The target is the iron-sulfur cluster insertion protein ErpA from Alphaproteobacteria: MTTQDGIIVTQDAAVRIGQIMAAEHGDPGAGRLRIVVTGGGCSGFQYHFKVDEGPEEGDIEIIVDGAKVVIDDISLQYLNGSTLRFIQNLEGSYFTLDNPNATSSCGCGTSFAV

The starting design is an 86-residue minibinder: PPLYSYVMYLVDEDGNLYRVEFYLKDDPDKPGVIERDILYFKNGEFIMEVRRFIPKKKLDKYIKVIEEYPGDLDKMLEKFREVALQ

Modelled complex:
Amino acid sequence: MTTQDGIIVTQDAAVRIGQIMAAEHGDPGAGRLRIVVTGGGCSGFQYHFKVDEGPEEGDIEIIVDGAKVVIDDISLQYLNGSTLRFIQNLEGSYFTLDNPNATSSCGCGTSFAV
Amino acid sequence: PPLYSYVMYLVDEDGNLYRVEFYLKDDPDKPGVIERDILYFKNGEFIMEVRRFIPKKKLDKYIKVIEEYPGDLDKMLEKFREVALQ
């Protein structure tokens, strides 16, 4: 499956989302990880991850292994086709997006240009 | 029951069989909103669901996309994105 309506959510990301929602809501399937694109950052755009209660009109919701990710339609224009990963190494643990639409990215991993 | 449904099959480069189910249905919690729901099965196993929440006034446009590009998932998804932004 090479073309997506939304983003690809890796298994590691889905597991971590479930852990977060279990901690926040007592149920690994109860909340959503929201991804938002804003202006700013070292490459002109920045994305943020936050816990959100549910989809609204204009959102896309992606469900993998019970984990739920929501993206508003404006943010999705920048993120469509991206891969959401969860990285865990000696330096830290964090979500990241591999965005095929980006022409550059900041070394911090949270900003990009198109 | 859904207002509209469509099922298609496709095979990727590695020979995996996908069943892709499309549903357009009323949102039980939001009057005037419909849910475009796509369920993906890989070799018989459910792998992913993608939902989009759209104004009911766009229902016919979404149906037309499906009817215009039967079996062409990439084109349907491209056109769904265009309709969502109109």

The site comprises the target's N-terminal residues M1 to D5, a loop and strand from P55 to V64, and the region from D73 to N80. The binder's fourth strand pairs with that target strand, while its second helix and neighbouring strands meet the N-terminus. All structures and binding changes here come from a computer model, not from measurement. Each candidate is built from the current lead and compared with it.

What does L77P do in the binder's second helix?

Prediction: It is strongly deleterious. The leucine rests against target Q4 and D5, whereas the candidate cannot be placed reliably on the target. Proline lacks a backbone NH and probably distorts the helix.

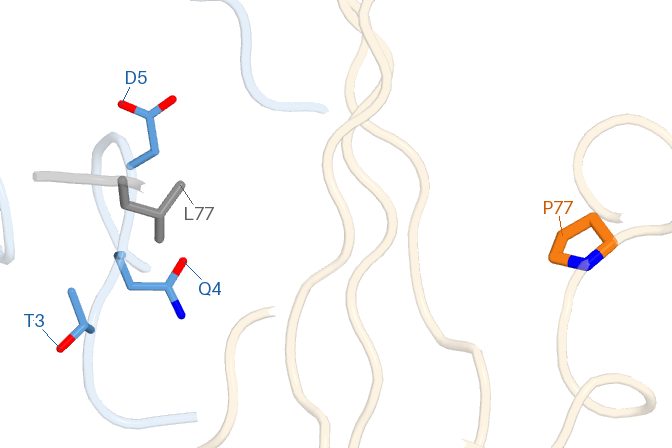
L77P overlaid on the lead's pose near target T3, Q4 and D5, with the old side chain gray, the new one orange and target residues blue. Dashes in these pictures mark polar contacts in a single prediction; the text goes by what most predictions agree on, which may be fewer bonds.

How does the binder fare with P55E + R81S?

Prediction: The pair is highly deleterious. Binder P55 grazes target E57, and R81 lightly touches target Q4, D5 and N80. No dependable binding arrangement remains. A glutamate near E57 and the loss of a positive charge could both be unwelcome on this acidic surface.

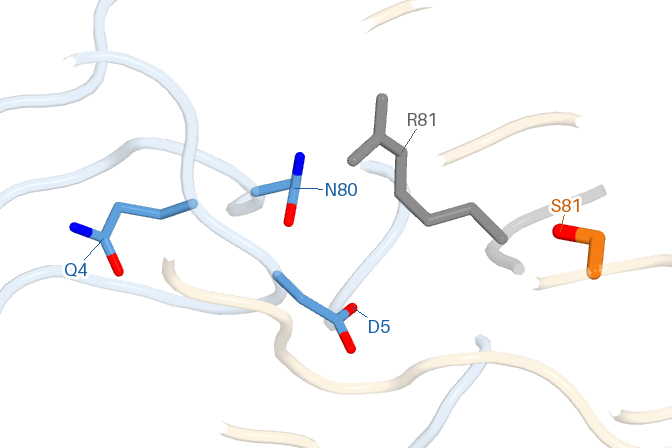
R81S overlaid on the lead's pose beside target Q4, D5 and N80.

What follows from D12Y in the first strand?

Prediction: A large deleterious effect. The aspartate only brushes target M1, yet with tyrosine the complex becomes uncertain. So slight a contact does not explain the result.

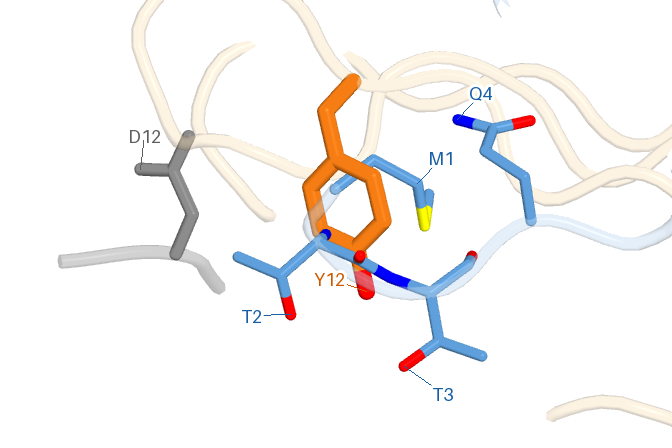
D12Y overlaid on the lead's pose near target M1 to Q4.

What is expected of L10N + F53R?

Prediction: This candidate is strongly deleterious and has no trustworthy placement. In the lead, binder L10 hardly reaches target M1, while F53 lies against target P55 and forms backbone hydrogen bonds with G58 and D59. Both substitutions replace hydrophobic side chains with polar ones, and either could be responsible.

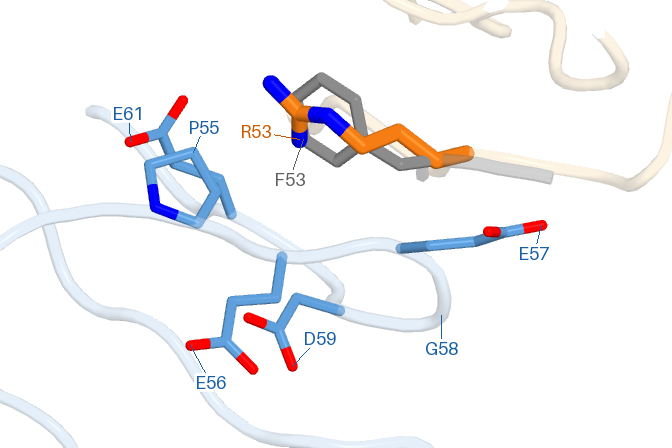
F53R beside target P55 to D59 and E61.

Both V50L + L77Y add bulk. With what result?

Prediction: The result is severely deleterious. Binder V50 sits against target I60 and I62, and L77 against target Q4 and D5, but the candidate finds no convincing fit. Crowding at either position is plausible.

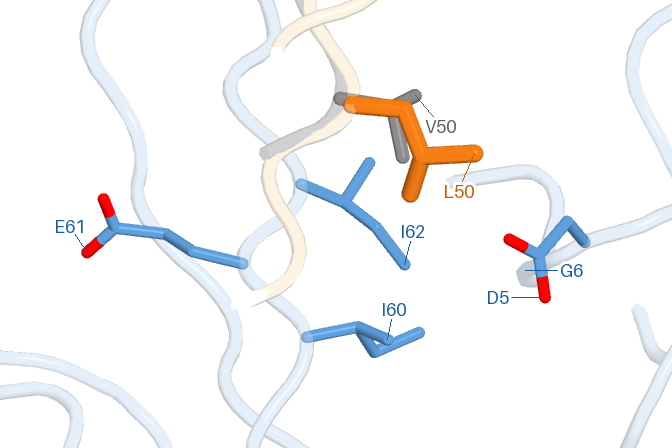
V50L near target D5, G6, I60, E61 and I62.

What happens with E49L + F53D, both in the fourth strand?

Prediction: They are strongly deleterious, leaving the binding geometry unresolved. Binder E49 normally lies against target I63 and hydrogen-bonds to its backbone. At binder position 53, aspartate removes the ring that covers target P55 and brings negative charge toward an acidic loop, a likely but unisolated cause.

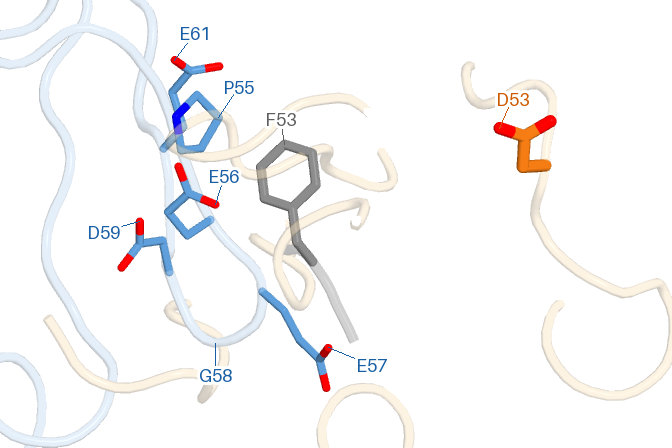
F53D overlaid on the lead's pose beside target P55 to D59 and E61.

How does Y18F + E49I compare with the current lead?

Prediction: The combination is deleterious. Binder F18 still touches target M1, and I49 keeps the packing and backbone bond with target I63. Elsewhere, binder K30 gains a hydrogen bond to target P55, and R52 reaches target I60 and D73, while binder M48 leaves target V64 and L77 leaves D5. These mixed changes offer no clear explanation.

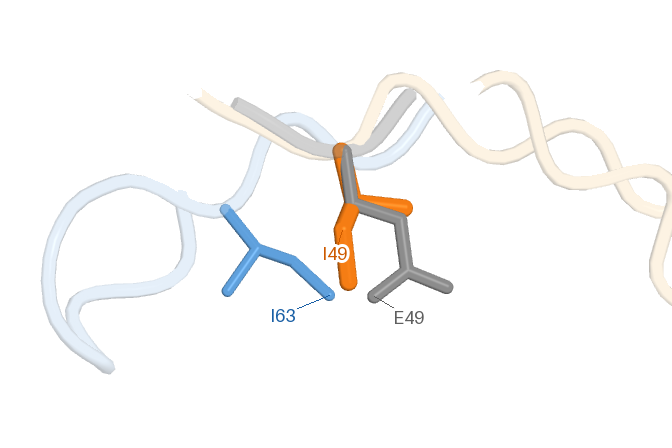
E49I next to target I63.

What about swapping leucine for its isomer, in L77I?

Prediction: The swap is strongly deleterious. Leucine's contact with target Q4 and D5 gives way to an uncertain complex. Isoleucine branches close to the backbone, which may suit this helical position poorly, so matching hydrophobicity appears insufficient.

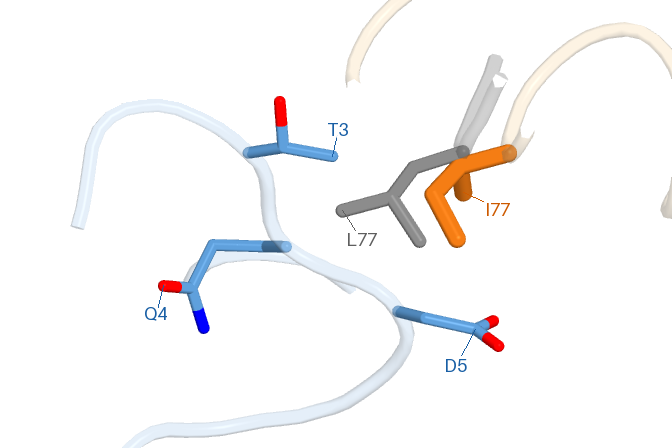
L77I near target T3, Q4 and D5.

What does R51P do in the fourth strand?

Prediction: Its effect is highly deleterious, with no reliable docking. Binder R51 forms both a salt bridge and a backbone hydrogen bond with target E61. Proline offers neither a charge nor a backbone NH, so it probably disrupts the strand pairing.

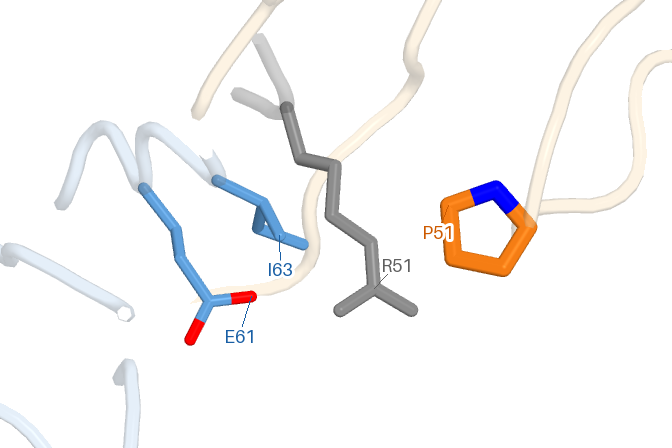
R51P overlaid on the lead's pose beside target E61 and I63.

What is the outcome of E49K + F53W?

Prediction: It is deleterious. Binder K49 retains the contacts with target I63. W53 touches target P55 and E61 but loses the backbone bonds to G58 and D59. Although binder R52 gains target I60 and D73, M48 and V50 lose V64 and I62, respectively. The larger ring may pull the strands out of alignment.

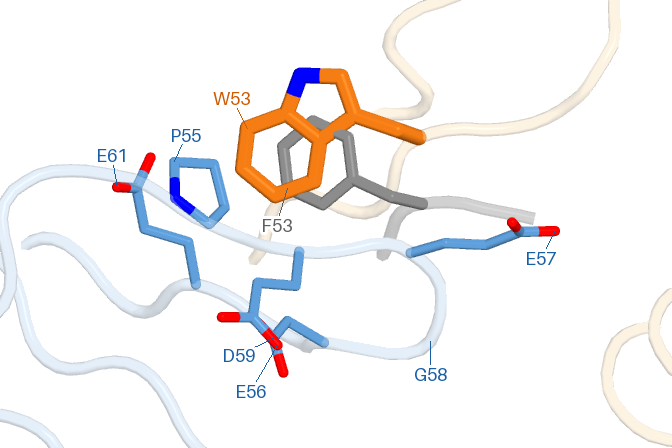
F53W beside target P55 to D59 and E61.

How does R51K + P70A fare?

Prediction: Together they are strongly deleterious, and the candidate has no dependable position on the target. Lysine keeps the charge of the arginine that pairs with target E61, but is shorter. Binder P70 makes no consistent target contact, though it may stiffen its loop. The contacts cannot assign the blame.

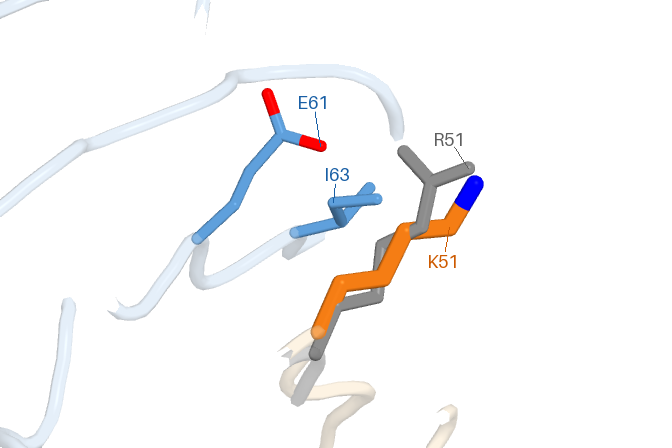
R51K near target E61 and I63.

What does I38L do in the third strand?

Prediction: It is essentially neutral, and the lead stays unchanged. Both side chains only skim target D5, consistent with a peripheral position that tolerates a similar residue.

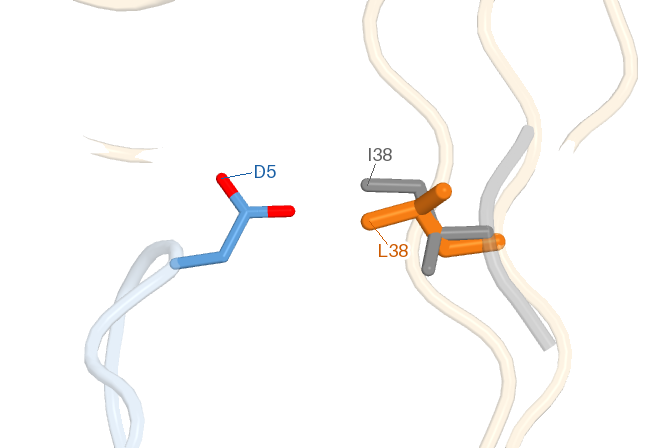
I38L near target D5.

What comes of E35I in the same strand?

Prediction: The substitution is beneficial, and this candidate becomes the current lead. Neither residue steadily touches the target. Binder K30 now hydrogen-bonds to the backbone of target P55 and rests on E56, while binder M48 loses target V64. The benefit is presumably indirect: isoleucine favors strands, and removing a negative charge may help near an acidic target.

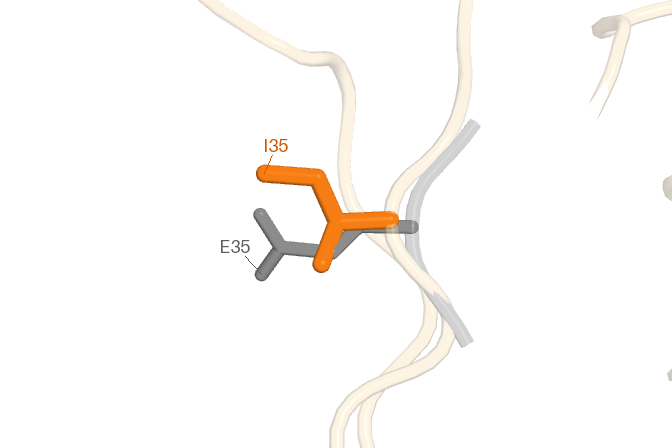
E35I, with no target residue close enough to be drawn.

With I35 in place, what does Y18W + L77N do?

Prediction: The pair is beneficial, and both substitutions carry forward. In the preceding lead, binder Y18 has no persistent contact, whereas the larger W18 reaches target M1. N77 touches target Q4 as well as D5, and binder R52 gains target I60. A small amide may suit these polar N-terminal residues, though its contribution cannot be separated from the tryptophan's.

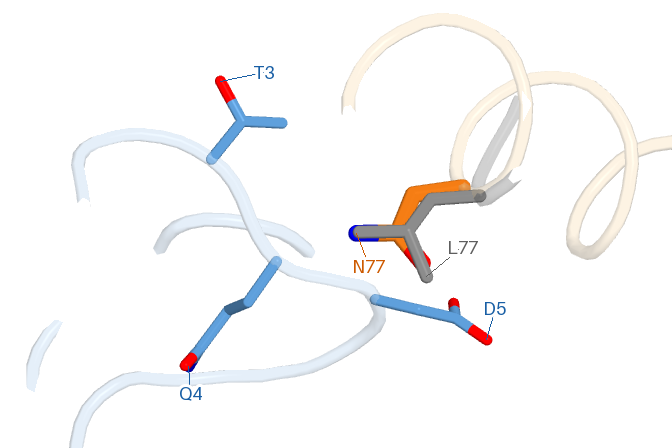
L77N beside target T3, Q4 and D5.

What is expected of the adjacent substitutions R51K + R52L?

Prediction: They are strongly deleterious. Binder K51 keeps the backbone bond to target E61 and gains I63, but loses the salt bridge. L52 still touches target I60 but cannot pair with D5. Binder V33 also leaves target E57, and R81 loses its hydrogen bond to target Q4. Giving up both salt bridges may be too costly.

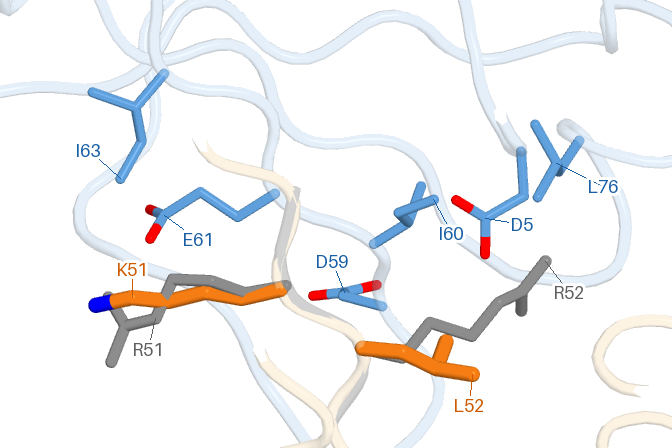
R51K + R52L among target D5, D59, I60, E61, I63 and L76.

And what of R51K + D74E?

Prediction: This pairing is beneficial and becomes the current lead. Binder K51 again trades the salt bridge with target E61 for packing on I63, keeping its backbone bond. In the second helix, the longer E74 settles against target T3, which aspartate only grazes. Lysine is therefore compatible with a gain, suggesting that P70A and R52L drive the earlier losses, although D74E could be compensating here.

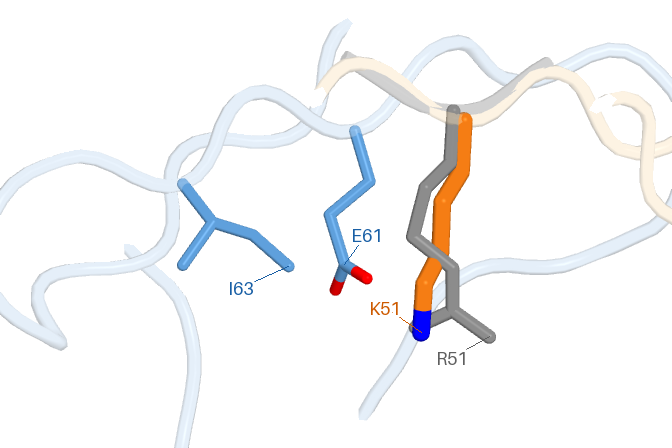
R51K beside target E61 and I63.

What does E49M + R81E do?

Prediction: The effect is strongly deleterious. Binder M49 keeps the backbone bond to target I63 but no longer lies against it. E81 loses arginine's hydrogen bond to the backbone of target Q4 and only brushes Q77 and N80. Binder K30, K51 and R52 also lose contact with target E56, I63 and D73, respectively. Charge reversal near acidic residues is a plausible cause, but is not tested alone.

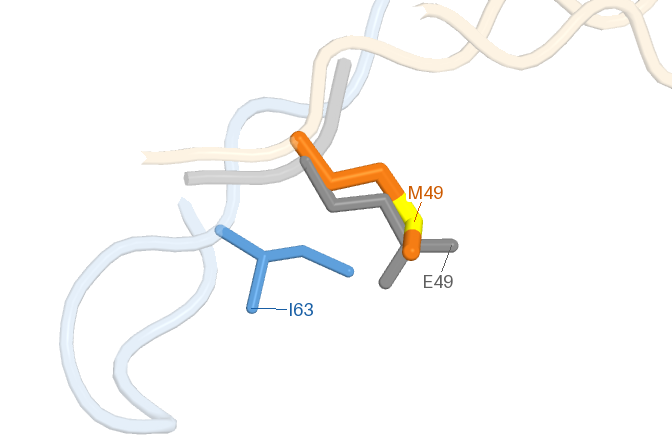
E49M next to target I63.

The best design overall carries Y18W + E35I + R51K + D74E + L77N. It is predicted to bind far better than the start, with a confidently modelled interface: PPLYSYVMYLVDEDGNLWRVEFYLKDDPDKPGVIIRDILYFKNGEFIMEVKRFIPKKKLDKYIKVIEEYPGDLEKMNEKFREVALQ

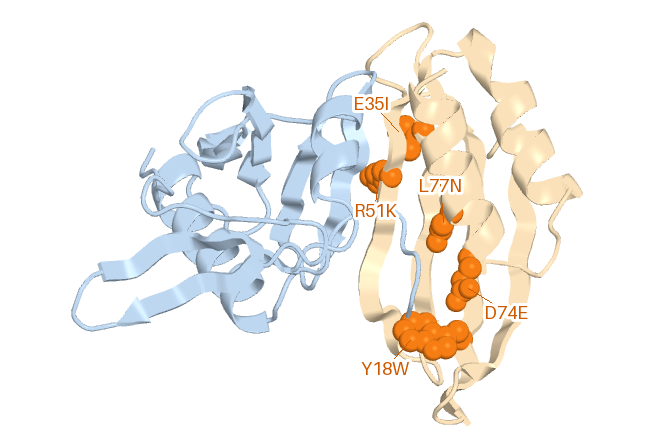
The final complex, with the target pale blue, the binder pale orange and side chains that differ from the start as orange spheres.

What does this target want from a binder? The predictions favor an intact edge strand, with binder positions 49, 51 and 53 hydrogen-bonded to the backbone of target I63, E61 and G58/D59. Along it, they favor glutamate at 49, valine at 50 against target I60, lysine or arginine at 51, and phenylalanine at 53 over target P55. Every candidate that replaces E49 or F53 fares worse, though always with a second substitution.

Around the strand, the favored binder offers positive side chains: R36 and R52 for target D5, R52 also for D73, R81 for the backbone of Q4, and K30 for the P55/E56 loop. Binder W18, Y40 and L73 provide aromatic and hydrophobic cover for target M1, while polar E74 and N77 meet target T3 and D5. Isoleucine at binder position 35 helps without direct contact.

The predictions argue against proline at binder positions 51 and 77, isoleucine at 77 and tyrosine at 12. Less certainly, they discourage extra bulk at 50, 53 or 77, removing P70, and losing the positive charge at 52 or 81.